Engineer: The target is a cupin domain protein: MKNIKIQLFAILISLSAAAAPAAETAQGTGKVFEGENYTVIRETLPKGKEIPRHNHPGHTLLVTQTKGRSVFLFDGGKRQELRPGSVLKADGSEYVAIKITADSEFVIVLVKDGAR

The starting binder is a nanobody, numbered sequentially along its chain: EVQLVESGGGLVQAGGSLRLFCAASGFTVSKYVIAWLRQAPGKRREWVADIDPKGETDYADSVKDRFTISRDNAKNTVSLQMNSLKPEDTAIYFCARLLSFSLRIHRPSEEAYDYWGQGTQVTVSS

In silico complex, binder last:
């Protein structure tokens, strides 16, 4: 009887602890995955949208353009044009503004600096 | 035409409650991050709370556990339930639409929002 009660308590603890899922996919927009050291965002922005100058301190910025065309504008007049298949890596401490020159989709990953 | 219209503001005694509403037209609120910001006299607008397409919410530390943001997809509205109100909650409250999801990560500034309501006054008397 005592072993059954101990086992039921352990089963309840095990059932309340969420197991990590196997491989996951996401089809929506917005924050689609968030881990301890990373955030994954799917972004859809129409032609003509402009994202004002901003940064992501303490992170590395990774961007994959999956659709459309955009221009990433960094301080000092530096610019990077992205097309489908382009991959951008930037230090998140750098300021960036973005101009959407055709209806665009991106996958954006922010990785905390010093993460393993 | 994209519009946001706030309502539900008014005068309330400290410790009281108030519910604000943000009615949206020209877009679907459940496809965006919608935020409440507030501006006290002589101060900059400060972020209060937001809700994303998944229904995930976030709150400023000063209002956490007292304010609740929620969304009604059928009415295309976002609301802010404000409980245990304090005189320092006195402000004009605005709803706003975040212009990109990545800007949510680092507490968006005013420039991060592409559409704003005209605001609704909340006054908390002692």
């Amino acid at each position: 009887m005592k072993n059954i009660k101990i086992q039921l308590f352990a089963i309840l603890i095990s059932l309340s602890a969420a197991a990590a899922p196997a491989a996951e996919t996401a089809q929506g927009t917005g924050k689609v995955f968030e881990g301890e050291n990373y955030t994954v965002i799917r972004e859809t922005l129409p032609k003509g949208k402009e994202i004002p100058r901003h940064n992501h301190p303490g992170h590395t910025l990774l961007v994959t353009q999956t659709k459309g065309r955009s221009v990433f504008l960094f301080d000092g007049g530096k610019r990077q044009e992205l097309r489908p298949g382009s991959v951008l890596k930037a230090d998140g401490s750098e300021y960036v503004a973005i101009k959407i020159t055709a209806d665009s989709e991106f996958v954006i990953v922010l990785v905390k600096d010093g993460a393993r | 035409e994209v519009q946001l219209v706030e309502s539900g503001g008014g005068l309330v005694q400290a410790g009281g409650s108030l519910r604000l509403f943000c009615a949206a037209s020209g877009f679907t609120v459940s496809k965006y991050v919608i935020a409440w910001l507030r501006q006290a006299p002589g101060k900059r607008r400060e972020w209060v709370a937001d809700i994303d397409p998944k229904g995930e919410t976030d709150y400023a530390d000063s209002v956490k556990d007292r304010f609740t943001i929620s969304r009604d997809n059928a009415k295309n509205t976002v609301s802010l339930q404000m409980n245990s109100l304090k005189p320092e909650d006195t402000a004009i409250y605005f709803c706003a639409r975040l212009l990109s999801f990545s800007l949510r990560i680092h507490r968006p500034s005013e420039e991060a929002y592409d559409y704003w309501g005209q605001g609704t006054q909340v006054t908390v008397s002692s």

Analyst: All structures and binding effects here come from computation, not measurement.

Engineer: Is binder Ser102 to Met, in CDR3, a neutral change for binding?

Analyst: No, it's predicted to be beneficial. Serine only grazes the target, whereas methionine reaches the target's Ile98 and Ile108. A longer, nonpolar side chain probably suits these hydrophobic strand residues. This mutant becomes the running best.

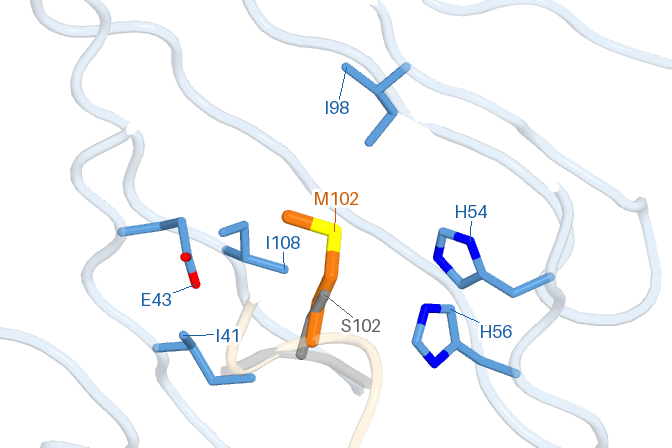
Binder Ser102 (gray) to Met (orange), with target residues in blue, including Ile98 and Ile108. Here and below, any dashes link polar atoms that lie close in one sampled model; a bond that most other predictions lack is treated as absent in the text.

Engineer: What verdict would you give Leu103 to Tyr, next along the loop?

Analyst: Strongly unfavourable; predicted binding falls sharply. Leucine rests against the target's Ile51, Pro52 and His54. Tyrosine keeps Ile51 and His54 and hydrogen-bonds to the Pro52 backbone, but neither it nor binder Glu111 packs against that proline. The new bond apparently cannot make up for a poorer fit.

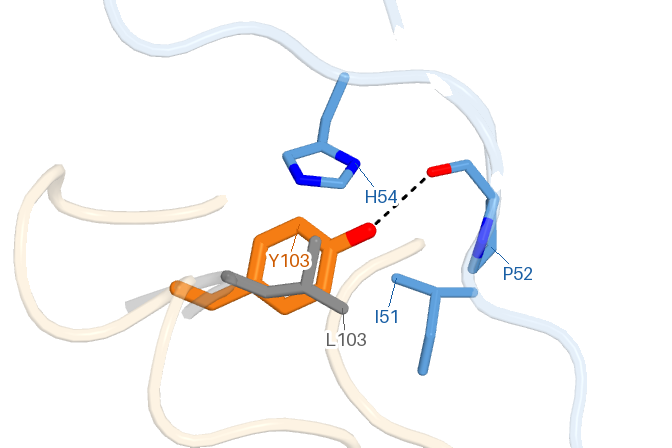
Binder Leu103 to Tyr, with target Ile51, Pro52 and His54.

Engineer: Verdict on Phe101 to Trp, also in CDR3?

Analyst: Detrimental, as modelled. Phenylalanine lies across the target's Thr29, Gly30, Ile41 and Glu43, with a backbone hydrogen bond to Glu43. Tryptophan keeps all but Thr29, so its extra bulk seems to buy nothing.

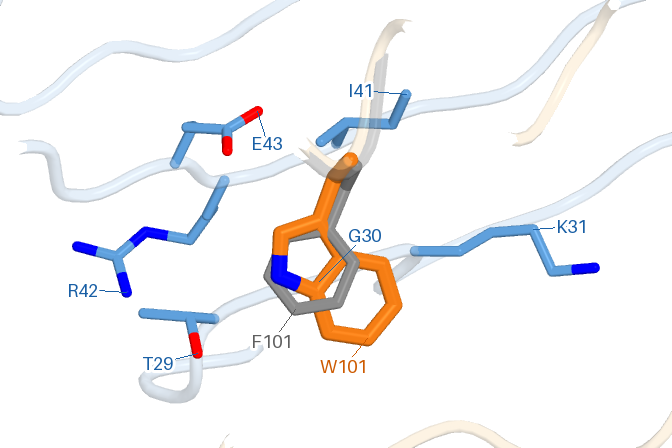
Binder Phe101 to Trp, with target Thr29, Gly30, Ile41 and Glu43.

Engineer: Is Leu99 to Tyr, in the same loop, neutral?

Analyst: No, it's predicted to be detrimental. Leucine covers the target's Lys49, Ile51 and Pro52, while tyrosine meets Lys49 and Glu50. Binder Met102 gains contacts with target Glu43 and His56, but binder Phe101 leaves target Ile41. The lost hydrophobic packing may outweigh the gains.

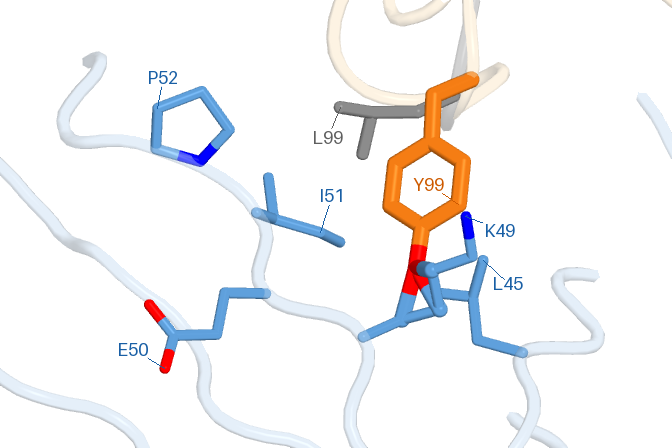
Binder Leu99 to Tyr, with target Lys49, Glu50, Ile51 and Pro52.

Engineer: How would you judge its neighbour, Ser100 to Asn?

Analyst: Very unfavourable; computed binding drops a long way. Serine sits lightly against the target's Glu43 and Ile51. There may be no room for more, but the mutant cannot be placed reliably on the target, so that is a guess.

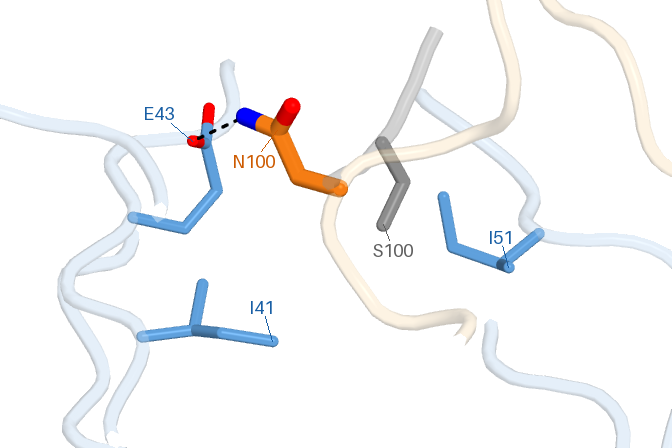
Binder Ser100 to Asn, with target Ile41, Glu43 and Ile51.

Engineer: Verdict on Lys54 to Arg, in CDR2?

Analyst: Neutral; predicted binding is about level. Lysine hydrogen-bonds to the backbone of target Lys31 and Val32 and leans on Val32. Arginine keeps the Lys31 bond and that packing, which appears sufficient, although binder Glu111 leaves target Pro52. The running best keeps lysine.

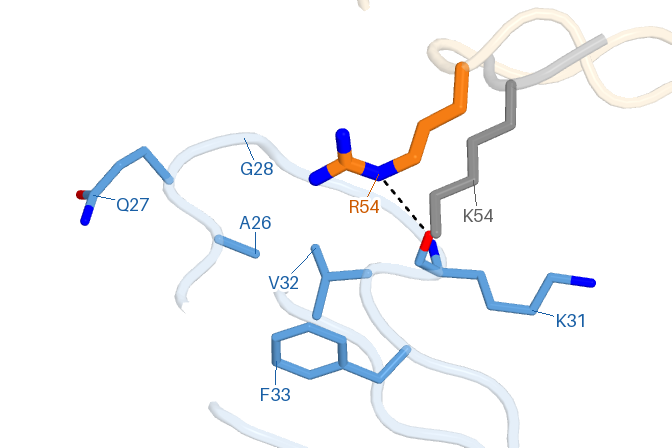
Binder Lys54 to Arg, with target Lys31, Val32 and Phe33.

Engineer: Does Phe101 to Leu leave binding unchanged?

Analyst: No, it's modelled as detrimental. Leucine holds the target's Gly30, Ile41 and Glu43 but misses Thr29. Binder Lys54 also loses its bonds to the target backbone, and binder Glu111 its contact with target Pro52. Being hydrophobic is apparently not enough here.

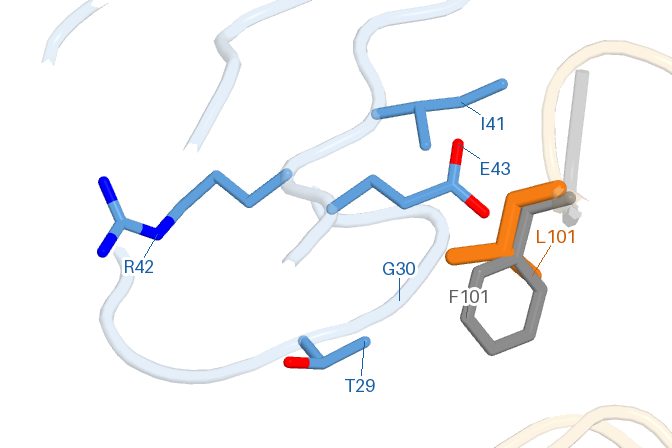
Binder Phe101 to Leu, with target Thr29, Gly30, Ile41 and Glu43.

Engineer: What verdict would you give Lys54 to Trp?

Analyst: Strongly unfavourable; expected binding is far weaker. Tryptophan lies against target Lys31 without the backbone hydrogen bonds. Binder Asp52 gains a salt bridge to that lysine, while binder Leu99 leaves target Pro52. Backbone carbonyls probably favour a flexible, positive donor such as lysine or arginine.

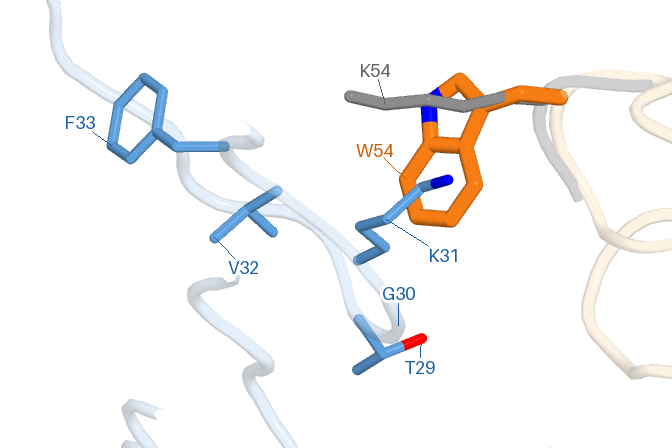
Binder Lys54 to Trp, with target Gly30, Lys31 and Val32.

Engineer: Verdict on Lys54 to Glu?

Analyst: Detrimental, by prediction. Glutamate cannot donate lysine's hydrogen bonds and merely brushes the target's Gly28 and Thr29. The salt bridge between binder Glu56 and target Lys31 goes too, which fits a preference for a positive donor here.

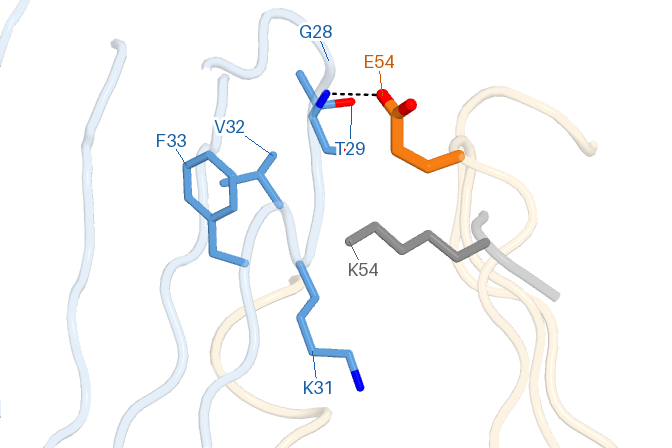
Binder Lys54 to Glu, with target Gly28, Thr29, Lys31 and Val32.

Engineer: Is Phe101 to Glu a neutral substitution?

Analyst: No, it's predicted to be severely detrimental. No trustworthy bound arrangement emerges, so the new contacts are unknown. Replacing the ring with a negative charge beside the target's Ile41 and Glu43 is plausibly costly.

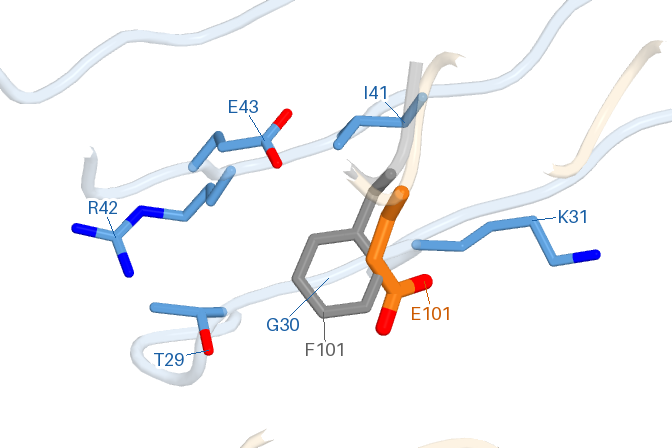
Binder Phe101 to Glu, with target Thr29, Gly30, Ile41 and Glu43.

Engineer: What is your verdict on Ile105 to Met, in CDR3?

Analyst: Favourable; predicted binding goes up. Isoleucine contacts the target's Ile41 and Leu110, whereas methionine settles against His56 and His59. Binder Met102 gains a backbone hydrogen bond to target His56, though binder Glu111 leaves target Pro52. An unbranched chain may fit the histidine rings more easily. The running best now carries Met102 and Met105.

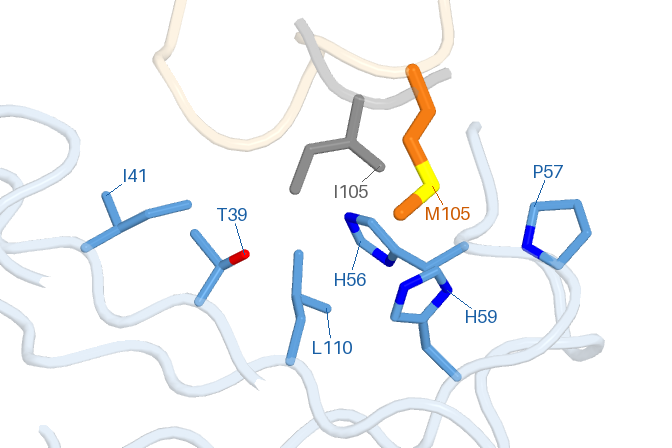
Binder Ile105 to Met, with target Ile41, His56, His59 and Leu110.

Engineer: Verdict on Phe101 to Glu in this new background?

Analyst: Detrimental, as computed. Glutamate keeps the backbone bond to target Glu43 and touches the target's Gly30, Lys31 and Ile41, but gives up the ring's packing against Thr29 and Glu43. It seems a poor replacement for a flat, nonpolar face.

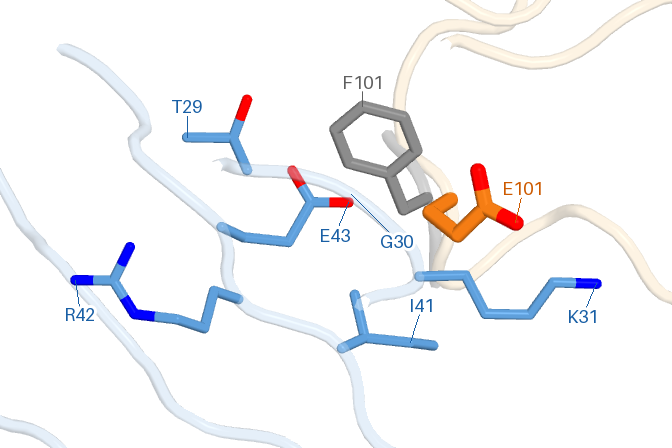
Binder Phe101 to Glu, with target Thr29, Gly30, Lys31, Ile41 and Glu43.

Engineer: Is Phe101 to Tyr neutral for binding?

Analyst: No, the predicted loss is large. Tyrosine likewise trades packing against target Thr29 and Glu43 for Lys31. Binder Leu99 loses target Lys49, and binder Met102 loses its bond to target His56, although binder Arg104 is no longer near the like charge of target Lys31. Accommodating the hydroxyl may disturb the whole loop.

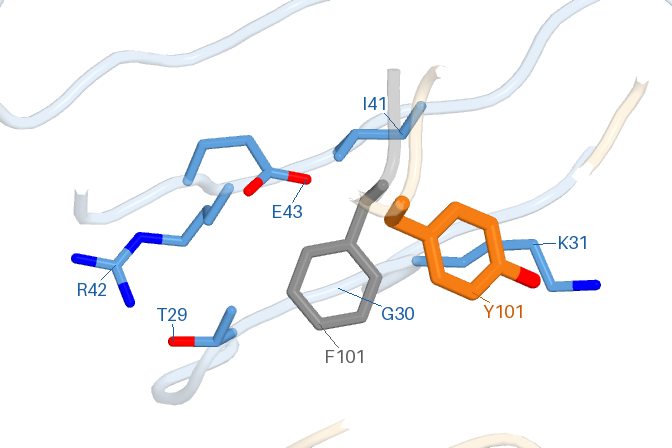
Binder Phe101 to Tyr, with target Thr29, Gly30, Lys31, Ile41 and Glu43.

Engineer: What verdict would you give Asp114 to Val, late in CDR3?

Analyst: Very unfavourable; modelled binding falls steeply. Aspartate forms a salt bridge with target Lys49, while valine finds no lasting partner. Binder Leu99 also leaves target Pro52, and binder Met105 leaves target His56, suggesting that the charge pair anchors the loop.

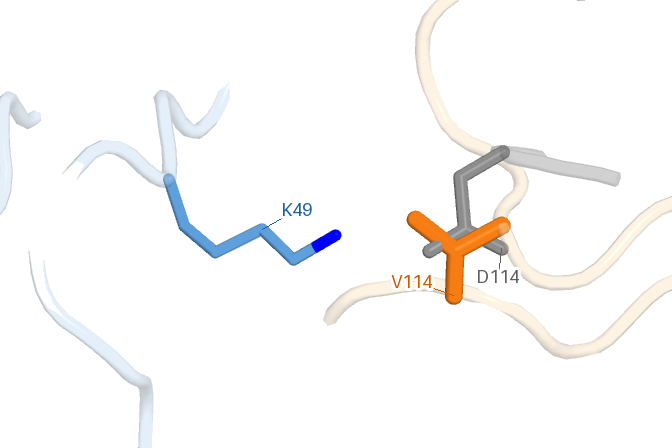
Binder Asp114 to Val, with target Lys49.

Engineer: Verdict on Leu103 to Arg?

Analyst: Detrimental, in the prediction. The binder docks differently, with arginine hydrogen-bonding to the target's Asn55 and resting on Pro57, in place of leucine's contacts with Ile51, Pro52 and His54. As with tyrosine, polar bonds seem not to repay the loss of leucine's fit.

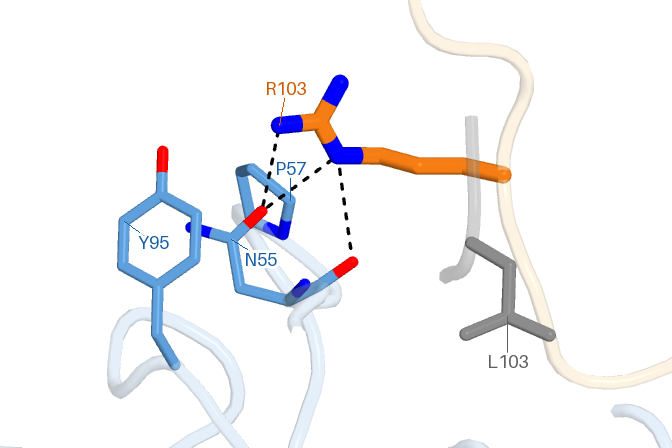
Binder Leu103 to Arg, with the old binder overlaid on the new pose beside target Asn55, Pro57 and Tyr95.

Engineer: Is Met102 to Phe a neutral change?

Analyst: No, it's predicted to be beneficial. Phenylalanine keeps methionine's contacts with the target's Ile98, Ile108 and His56, and adds Leu45, Val63, Phe72 and Phe106, apparently filling a hydrophobic pocket more completely. Binder Leu99 gains a backbone bond to target Lys49, and binder Arg104 meets target Ile41. The binder's own Lys31, in CDR1, now touches target Thr29, which binder Phe101 releases. This mutant becomes the running best.

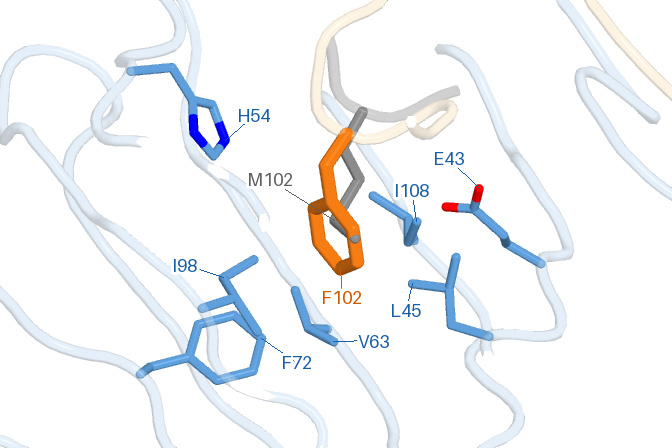
Binder Met102 to Phe, with target Leu45, Val63, Phe72, Ile98 and Ile108.

Engineer: Which design comes out best overall?

Analyst: The one combining Ser102 to Phe and Ile105 to Met. Its interface is modelled with confidence, and it is predicted to bind far better than the start: EVQLVESGGGLVQAGGSLRLFCAASGFTVSKYVIAWLRQAPGKRREWVADIDPKGETDYADSVKDRFTISRDNAKNTVSLQMNSLKPEDTAIYFCARLLSFFLRMHRPSEEAYDYWGQGTQVTVSS

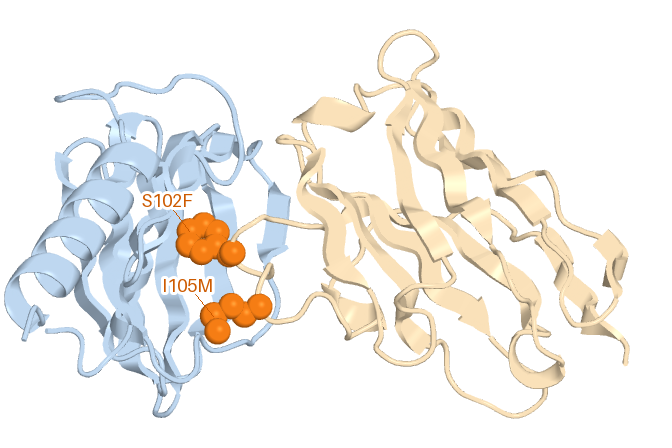
The final complex, with the target pale blue, the binder pale orange and side chains that differ from the start as orange spheres.

Engineer: So what does this target want from a binder?

Analyst: The predictions favour a closely fitted, largely hydrophobic CDR3. At binder position 102, phenylalanine does best in the pocket among the target's strands, and at 105, methionine suits the target's histidines. Binder Phe101 outperforms larger, smaller and more polar replacements. The binder's Leu99 and Leu103 cover target Ile51 and Pro52, while its small Ser100 hydrogen-bonds to target Glu43 in the final model.

Around that core, they favour binder Asp114 opposite target Lys49, and lysine or arginine at binder position 54, although that position's contacts are absent from the final model. They disfavour tyrosine at binder positions 99, 101 and 103, asparagine at 100, charged replacements at 101 and 103, and tryptophan or glutamate at 54. Added bulk appears to pay where a pocket can receive it.